# Mutational analysis of a nanobody designed against UPF0235 protein C7378_2053

The target was UPF0235 protein C7378_2053 from Terriglobia.

Target sequence: MSRFKSAENSAELRARLVREGSLILEIKVIPRAPVSGVAERMANGALKIKVAAPPEKGKANDEVCAVLAEYLDVPKRNVEVMLGHTSHQKRVRVVI

Starting nanobody, numbered sequentially along the chain: QVQLVESGGGLVQAGGSLRLSCAASGYTDRISGSGWFRQAPGKEREGVAAMNVASGFALYADSVKGRFTISRDKGKNTVYLQMDSLKPEDTATYYCAATDRRLPRWQNSHWGQGTQVTVSS

Computed backbone of the complex, before any changes:
């Protein structure tokens, strides 16, 4: 369900990735969600991402990268948290 | 540095196919990514396809996904764009580009002269 609802947004981000060779994304983490996934895109372009784990356990960053990789259809190793490792607000880089 | 030469463009009817080639020469060992771009008259240049040369991972613009395939011949330092099911809106000058290993952005890429693709209805 969420994949179909957000398909247009992921298509636009993938187009930017091809055009620029990389993306810098602002992420708002929603912790303790029953299912991980991209929830919505905020007006300023940031993405709300649901994760099952608390963000402060280090595993949350790995889960954010996994969720984004699936959303953008890119390998997980191409996604890296740049800033906000212990914060609900993160800056993430995606490369081609 | 790296020099890139595009070829393979031409005139084709809608529904047809073309295969573009991008031959690289020079310091090709530093190439980390390859990409194809296009620009129609009066429009901004847009990315069509990109590939990580080490892993072979490829990503496409939605407008060409399922119809275009980027690939690489490692032995010849050549990148291809197979274009199938062509539409008139695919008419454009096509350019290839490459990125340096250190900076995976097209800023450090070299741009060729382009090859014209014209799709008639």
């Amino acid at each position: 369900m969420s994949r179909f609802k957000s398909a247009e947004n992921s298509a636009e981000l993938r187009a930017r990735l091809v055009r620029e060779g990389s993306l810098i994304l602002e992420i708002k983490v929603i912790p303790r969600a029953p299912v991980s996934g991209v929830a919505e895109r905020m007006a300023n372009g940031a993405l709300k991402i649901k994760v099952a784990a608390p963000p402060e356990k280090g595993k949350a960053n790995d889960e954010v990268c996994a969720v984004l990789a699936e959303y953008l259809d890119v390998p997980k190793r191409n996604v890296e948290v740049m800033l906000g490792h212990t914060s609900h607000q993160k800056r993430v880089r995606v490369v081609i | 540095q790296v020099q890139l030469v595009e070829s393979g463009g031409g005139l084709v009817q809608a529904g047809g196919s073309l295969r573009l080639s991008c031959a690289a020469s020079g310091y090709t060992d530093r190439i980390s990514g390859s990409g194809w771009f296009r620009q129609a008259p009066g429009k901004e240049r847009e990315g069509v396809a990109a590939m990580n040369v080490a892993s072979g991972f490829a990503l496409y613009a939605d407008s060409v996904k399922g119809r275009f395939t980027i690939s690489r011949d490692k032995g010849k330092n050549t990148v291809y764009l197979q274009m199938d099911s062509l539409k008139p809106e695919d008419t454009a000058t096509y350019y290839c580009a490459a990125t340096d290993r250190r900076l995976p952005r097209w800023q450090n890429s070299h741009w060729g002269q382009g090859t014209q693709v014209t799709v008639s209805s």

All structures were modelled, and every effect on binding described here came from a calculation rather than a laboratory measurement.

## 1. p.Trp106Ala

The predicted effect of p.Trp106Ala, in the binder's CDR3, was negative. Trp106 had hydrogen-bonded to the backbone of target Val18 and Arg19 at the end of a helix and rested against Glu20 and Gly21. The mutant could not be placed reliably on the target, plausibly because alanine has neither the indole NH donor nor the broad ring face. The starting design remained the incumbent.

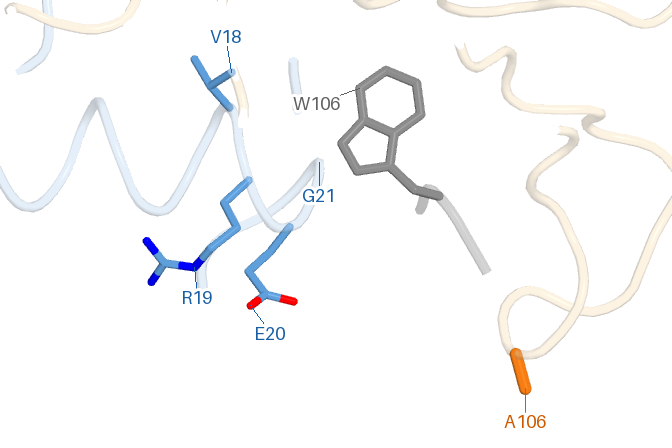
The p.Trp106Ala mutant laid onto the earlier pose beside target Val18 to Gly21, with the old side chain gray, the new one orange and target residues blue. These views use one predicted model apiece and draw its polar contacts as dashes; the text counts only contacts that most of the models share.

## 2. p.Pro104Gly and p.Asn108Trp

The CDR3 pair p.Pro104Gly and p.Asn108Trp outperformed the incumbent in silico, and both were carried forward. Gly104 gave up the proline's contact with target Val95. Asn108 had made no consistent contact, whereas Trp108 took over the hydrogen bonds to the Val18 and Arg19 backbone from Trp106. Binder Ala50 also lost contact with target Ile96.

Position 108 may have offered tryptophan a better approach to the helix end, or glycine may have let the loop rearrange. The two contributions were not separated.

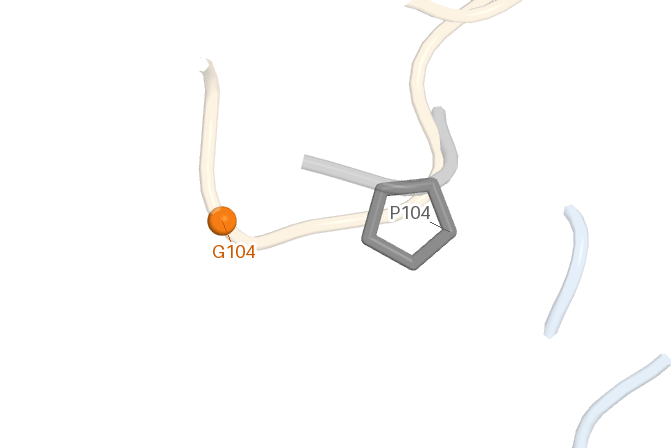
The p.Pro104Gly site, with the old binder laid onto the new pose and no target residue near enough to be drawn.

## 3. p.Ala50Val and p.Phe57Leu

With p.Ala50Val and p.Phe57Leu in CDR2, the modelled interface deteriorated sharply, and both were discarded. In the incumbent, Ala50 touched target Val18, while Phe57 covered Val74, Pro75 and Ile96, the last residue of the target sequence. No dependable binding mode emerged for the mutant. Valine may have crowded a tight site, or leucine may have covered the nonpolar patch less well than a flat ring.

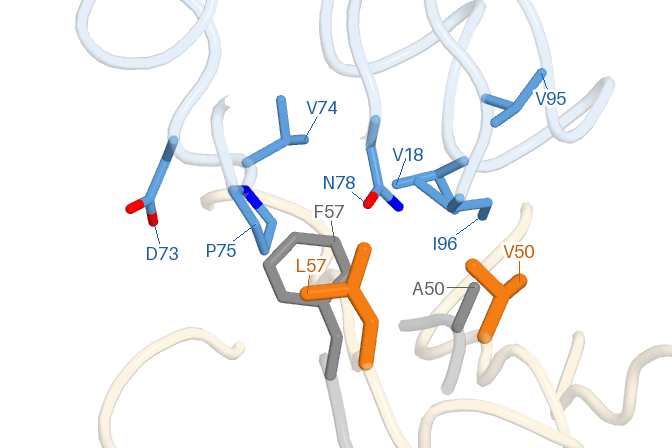
The p.Phe57Leu and p.Ala50Val mutations near target Val18, Val74, Pro75 and Ile96.

## 4. p.Ala50Tyr and p.Trp108Glu

Combining p.Ala50Tyr with p.Trp108Glu was predicted to be strongly deleterious, so the incumbent was kept. The mutant's position on the target was uncertain. Tyrosine added a large ring where a methyl group had met target Val18. Glutamate, normally charged and unable to donate a side-chain hydrogen bond, was a poor substitute for the tryptophan that engaged the Val18 and Arg19 backbone. Either mutation could have caused the loss.

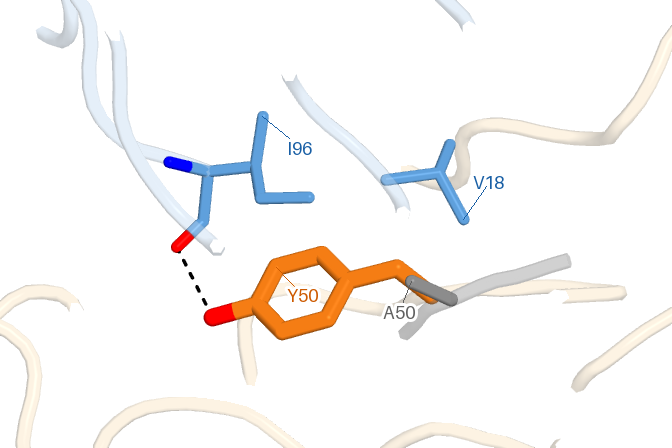
The p.Ala50Tyr mutation beside target Val18 and Ile96.

## 5. p.Phe57Ser and p.Leu59Phe

The CDR2 mutant carrying p.Phe57Ser and p.Leu59Phe underperformed by a wide margin in silico and was dropped. It yielded no trustworthy model of the complex. Serine replaced the ring over target Val74, Pro75 and Ile96 with a small polar group, while phenylalanine added rigid bulk where Leu59 had met Leu17 and Val18. An aromatic ring at position 59 apparently could not stand in for one at 57, although it may have been harmful in itself.

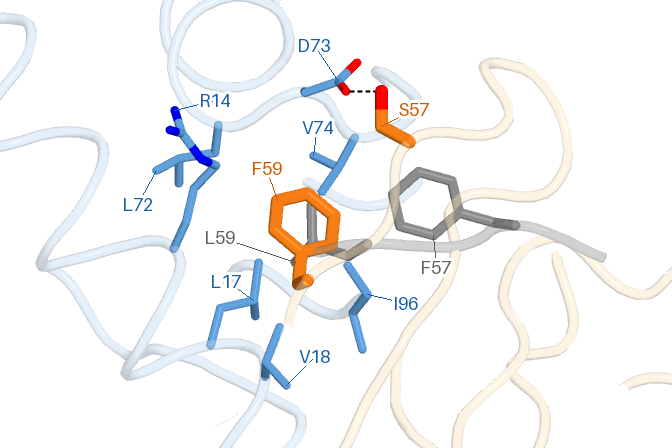
The p.Leu59Phe and p.Phe57Ser mutations near target Leu17, Val18, Val74 and Ile96.

## 6. p.Phe57Glu

On its own, p.Phe57Glu was expected to reduce affinity greatly and was not retained. The ring's contacts with target Val74, Pro75 and Ile96 gave way to an unresolved binding mode. A carboxylate is costly to strip of water against nonpolar side chains, and nearby target Asp73 may have added repulsion.

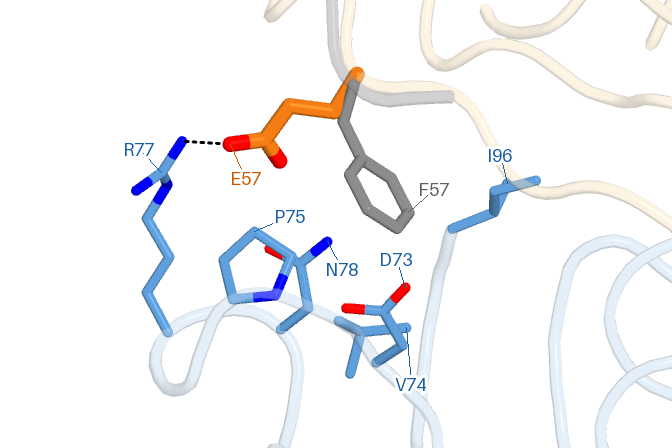
The p.Phe57Glu mutation with target Asp73, Val74, Pro75, Arg77 and Ile96.

## 7. p.Phe57Val

The predicted effect of p.Phe57Val was strongly negative, leaving the incumbent unchanged. Again, the binder could not be positioned with confidence. Because valine is nonpolar, this result suggested that hydrophobicity alone was insufficient. Spanning target Val74, Pro75 and Ile96 seemed to require the reach and flat surface of a ring.

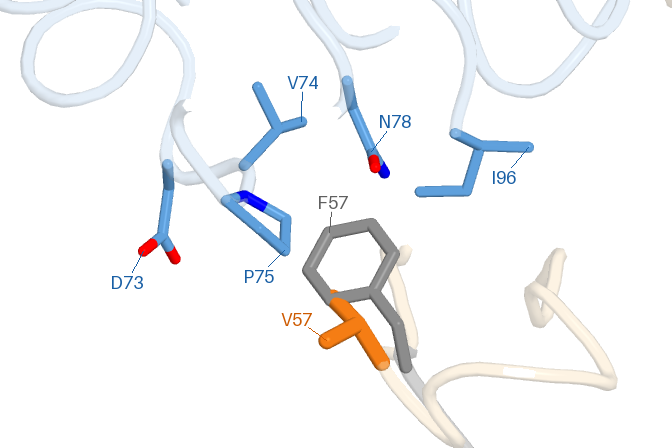
The p.Phe57Val mutation facing target Val74, Pro75 and Ile96.

## 8. p.Leu59Met

The mutation p.Leu59Met was predicted to be neutral and was not adopted. Leucine had contacted target Leu17 and Val18. The longer, more flexible methionine kept Leu17 and reached Arg14, Val74 and Ile96, but lost Val18, and binder Trp108 also lost its hydrogen bond to the Val18 backbone. These gains and losses may have cancelled.

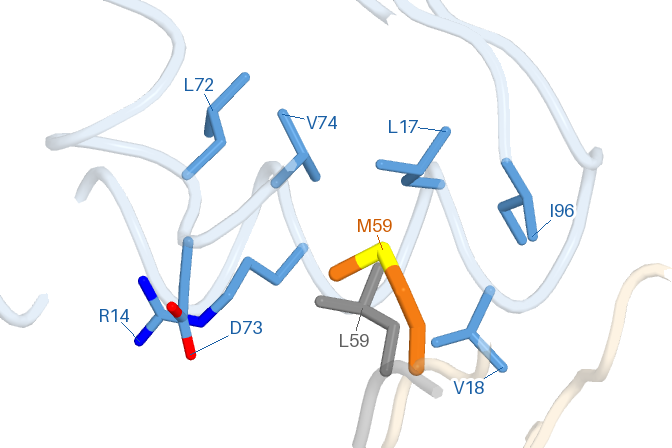
The p.Leu59Met mutation among target Arg14, Leu17, Val18, Val74 and Ile96.

## 9. p.Leu59Ile

The mutation p.Leu59Ile was expected to enhance affinity, and this mutant became the incumbent. Isoleucine preserved the contacts with target Leu17 and Val18 and added Arg14 and Ile96. Since it is an isomer of leucine, the benefit probably came from shape. Branching nearer the backbone appeared to fit the face of the target helix without giving up Val18, as methionine had.

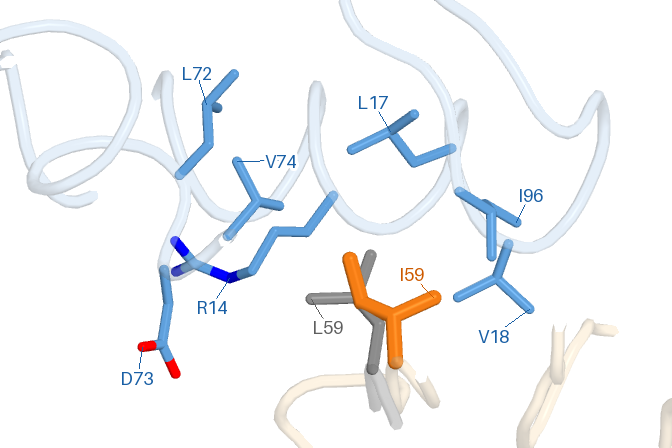
The p.Leu59Ile mutation among target Arg14, Leu17, Val18 and Ile96.

## 10. p.Ala50His and p.Ile59Val

Together, p.Ala50His and p.Ile59Val were predicted to be highly deleterious, and neither was kept. No reliable arrangement of the complex was obtained. Histidine put a polar ring in place of the methyl group next to target Val18, while valine shortened the side chain that had touched Arg14, Leu17, Val18 and Ile96. Crowding at position 50 and underfilling at 59 were both plausible.

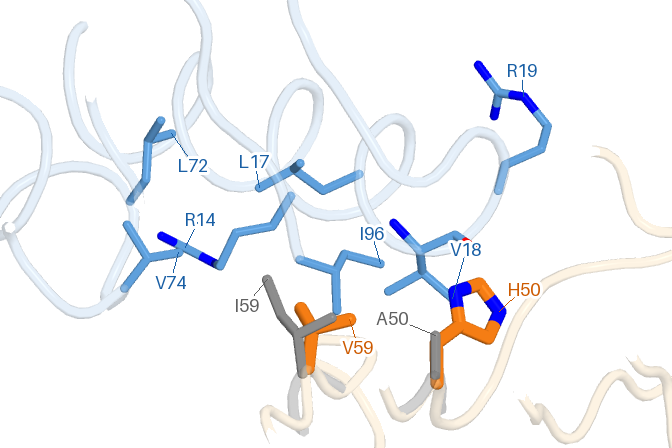
The p.Ile59Val and p.Ala50His mutant laid onto the earlier pose near target Arg14, Leu17, Val18 and Ile96.

## 11. p.Phe57Trp and p.Thr99Ile

The modelled interface improved with p.Phe57Trp in CDR2 and p.Thr99Ile in CDR3, and both entered the incumbent. Trp57 covered the same target residues as phenylalanine, Val74, Pro75 and Ile96, with a larger ring. Ile99 reached Ile96, whereas threonine had made no lasting contact. Both added nonpolar surface around that residue, though neither could be credited alone.

Other contacts shifted as well. Framework Phe37 met target Arg19, and binder Trp106 gained a backbone hydrogen bond to Ser22 and a contact with Val95. Ala50 lost Val18, and Ile59 lost Leu17 and Ile96.

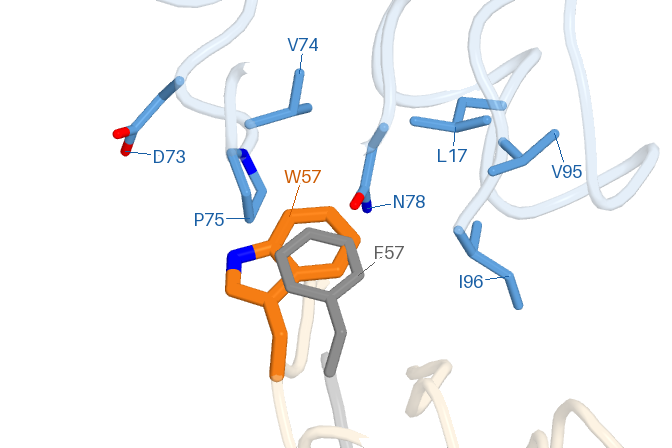
The p.Phe57Trp mutation beside target Val74, Pro75 and Ile96.

## 12. p.Ser55Gly

In CDR2, p.Ser55Gly had a large negative predicted effect and was rejected. Serine and glycine both only grazed target Arg77, so the local contacts did not explain the result. Elsewhere, Trp57 gained a hydrogen bond to the backbone of target Asp73, while Trp106 and Trp108 both lost contact with Ile96. Glycine may have loosened the loop and altered how the whole binder sat.

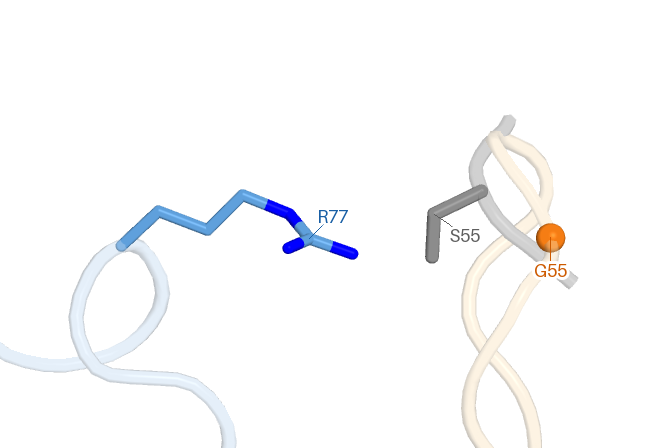
The p.Ser55Gly mutation near target Arg77.

## 13. p.Gly104Pro and p.Trp106Leu

The mutant with p.Gly104Pro and p.Trp106Leu performed on a par with the incumbent in silico and did not replace it. Neither residue at position 104 made a persistent contact. Leu106 kept the backbone hydrogen bond to target Ser22 but lacked the tryptophan's contacts with Val95 and Ile96. Binder Arg105 gained its own backbone bond to Ser22 and Ile99 reached Gly21, while Trp108 lost Ile96.

The contrast with p.Trp106Ala suggested that the ring at 106 mattered less once Trp108 held the helix end. A main-chain hydrogen bond can survive a change of side chain.

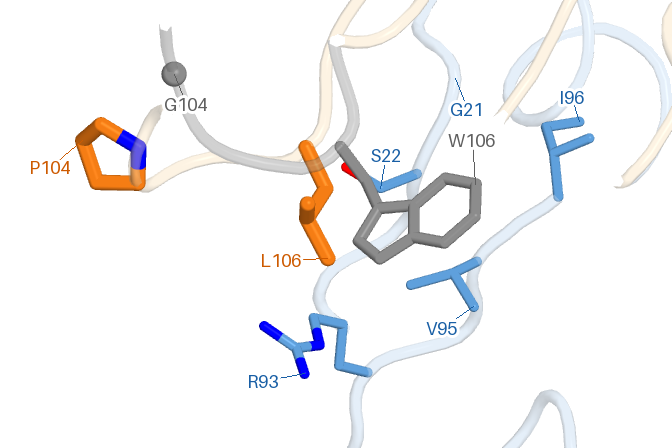
The p.Trp106Leu and p.Gly104Pro mutations near target Ser22, Arg93, Val95 and Ile96.

## 14. p.Ile99His

A large reduction in affinity was expected from p.Ile99His, so isoleucine was retained. Histidine did not maintain the contact with target Ile96, and Trp106 lost both its Ser22 hydrogen bond and its Val95 contact, the interactions that had appeared when Trp57 and Ile99 were introduced. New contacts of Ile59 with Leu17 and Trp106 with Gly21, and a salt bridge from framework Lys65 to target Asp73, did not compensate. An aliphatic residue at 99 probably helped to seat CDR3.

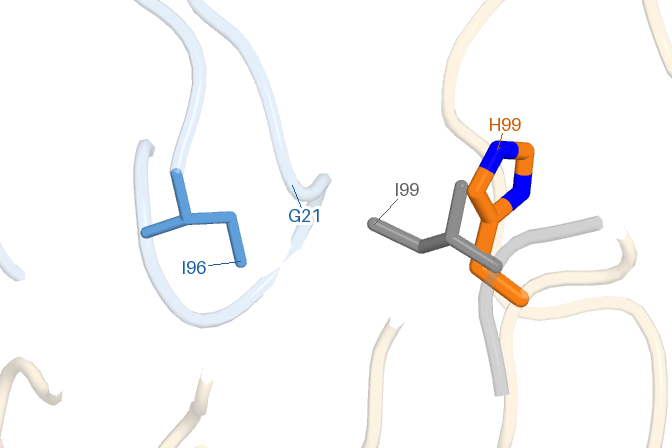
The p.Ile99His mutation near target Gly21 and Ile96.

## 15. p.Ser55Tyr and p.Trp108Phe

The modelled interface deteriorated markedly with p.Ser55Tyr and p.Trp108Phe, and the incumbent stood. Tyr55, like serine, made only marginal contact with target Arg77. Phe108 lay against Arg19, Glu20 and Gly21 but lost Ile96 and the hydrogen bonds to the Val18 and Arg19 backbone. The Ile59 contact with Leu17 and the Lys65 salt bridge to Asp73 appeared again.

The missing indole NH offered a likely explanation. However, position 55 had already proved sensitive, so tyrosine could also have contributed.

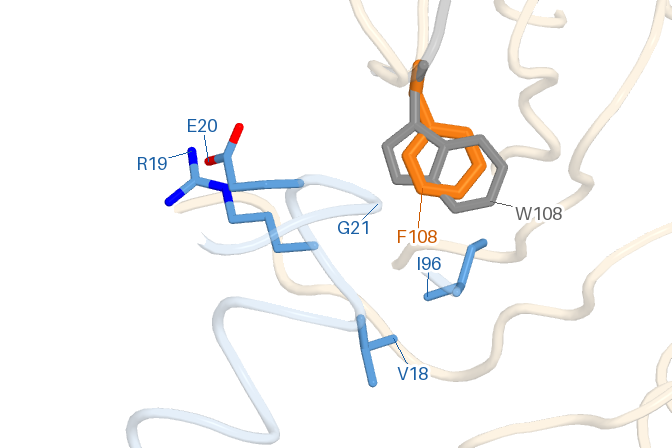
The p.Trp108Phe mutation beside target Val18, Arg19, Glu20, Gly21 and Ile96.

## 16. p.Ala50Asn and p.Ile59Tyr

The pair p.Ala50Asn and p.Ile59Tyr underperformed severely in silico and was not carried forward. Ala50 had been touching target Ile96, and Ile59 had met Arg14 and Val18, but the mutant had no well-defined placement. Both replacements were larger and more polar, which probably suited these close nonpolar contacts poorly. Their separate effects remained unknown.

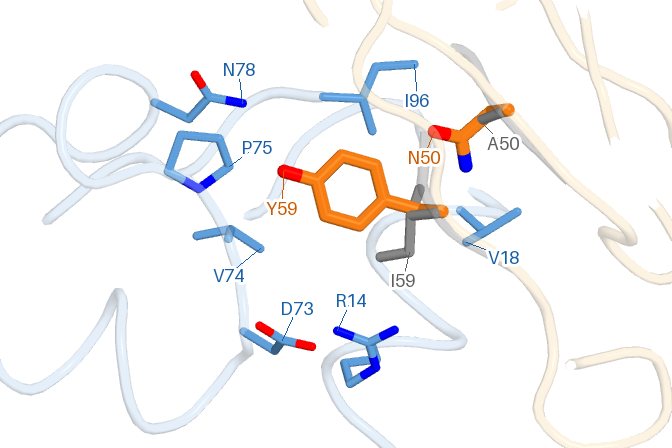
The p.Ile59Tyr and p.Ala50Asn mutant laid onto the earlier pose near target Arg14, Val18 and Ile96.

## Final design and the preferences of the target

The best design was mutant 11, which carried p.Phe57Trp, p.Leu59Ile, p.Thr99Ile, p.Pro104Gly and p.Asn108Trp. It far outperformed the starting nanobody in silico, although its interface was modelled with only moderate confidence.

Final sequence: QVQLVESGGGLVQAGGSLRLSCAASGYTDRISGSGWFRQAPGKEREGVAAMNVASGWAIYADSVKGRFTISRDKGKNTVYLQMDSLKPEDTATYYCAAIDRRLGRWQWSHWGQGTQVTVSS

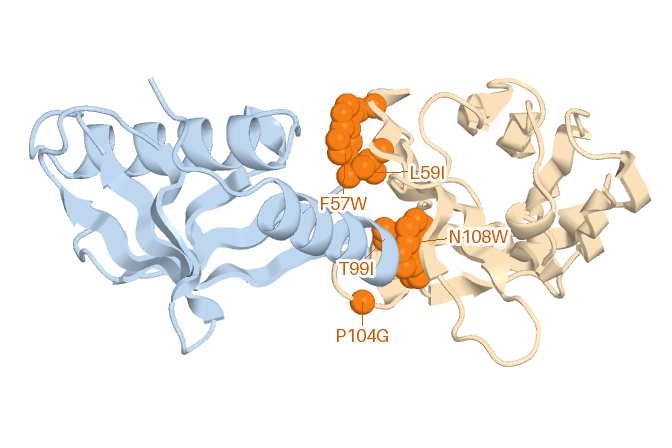
The final complex, with the target pale blue, the binder pale orange and side chains that differ from the start shown as orange spheres.

The predictions favored a binder that enclosed target Ile96 and engaged the backbone at the end of the neighboring helix. Binder Ala50, Asn52, Trp57, Ile99, Trp106 and Trp108 all contacted Ile96, with Asn52 also hydrogen-bonding to its backbone. The preferred side chains were a large aromatic at 57 over target Val74 and Pro75, isoleucine at 59 against Arg14 and Val18, isoleucine at 99, and tryptophan at 108 to hydrogen-bond with the Val18 and Arg19 backbone. Position 106 bonded to Ser22 through the backbone and tolerated leucine when paired with Pro104.

The predictions argued against small or charged residues at 57, histidine at 99, glycine at 55, and removing whichever tryptophan held the helix end. They also favored leaving alanine at 50 and avoiding rings at 59, although those substitutions were tested only alongside other mutations.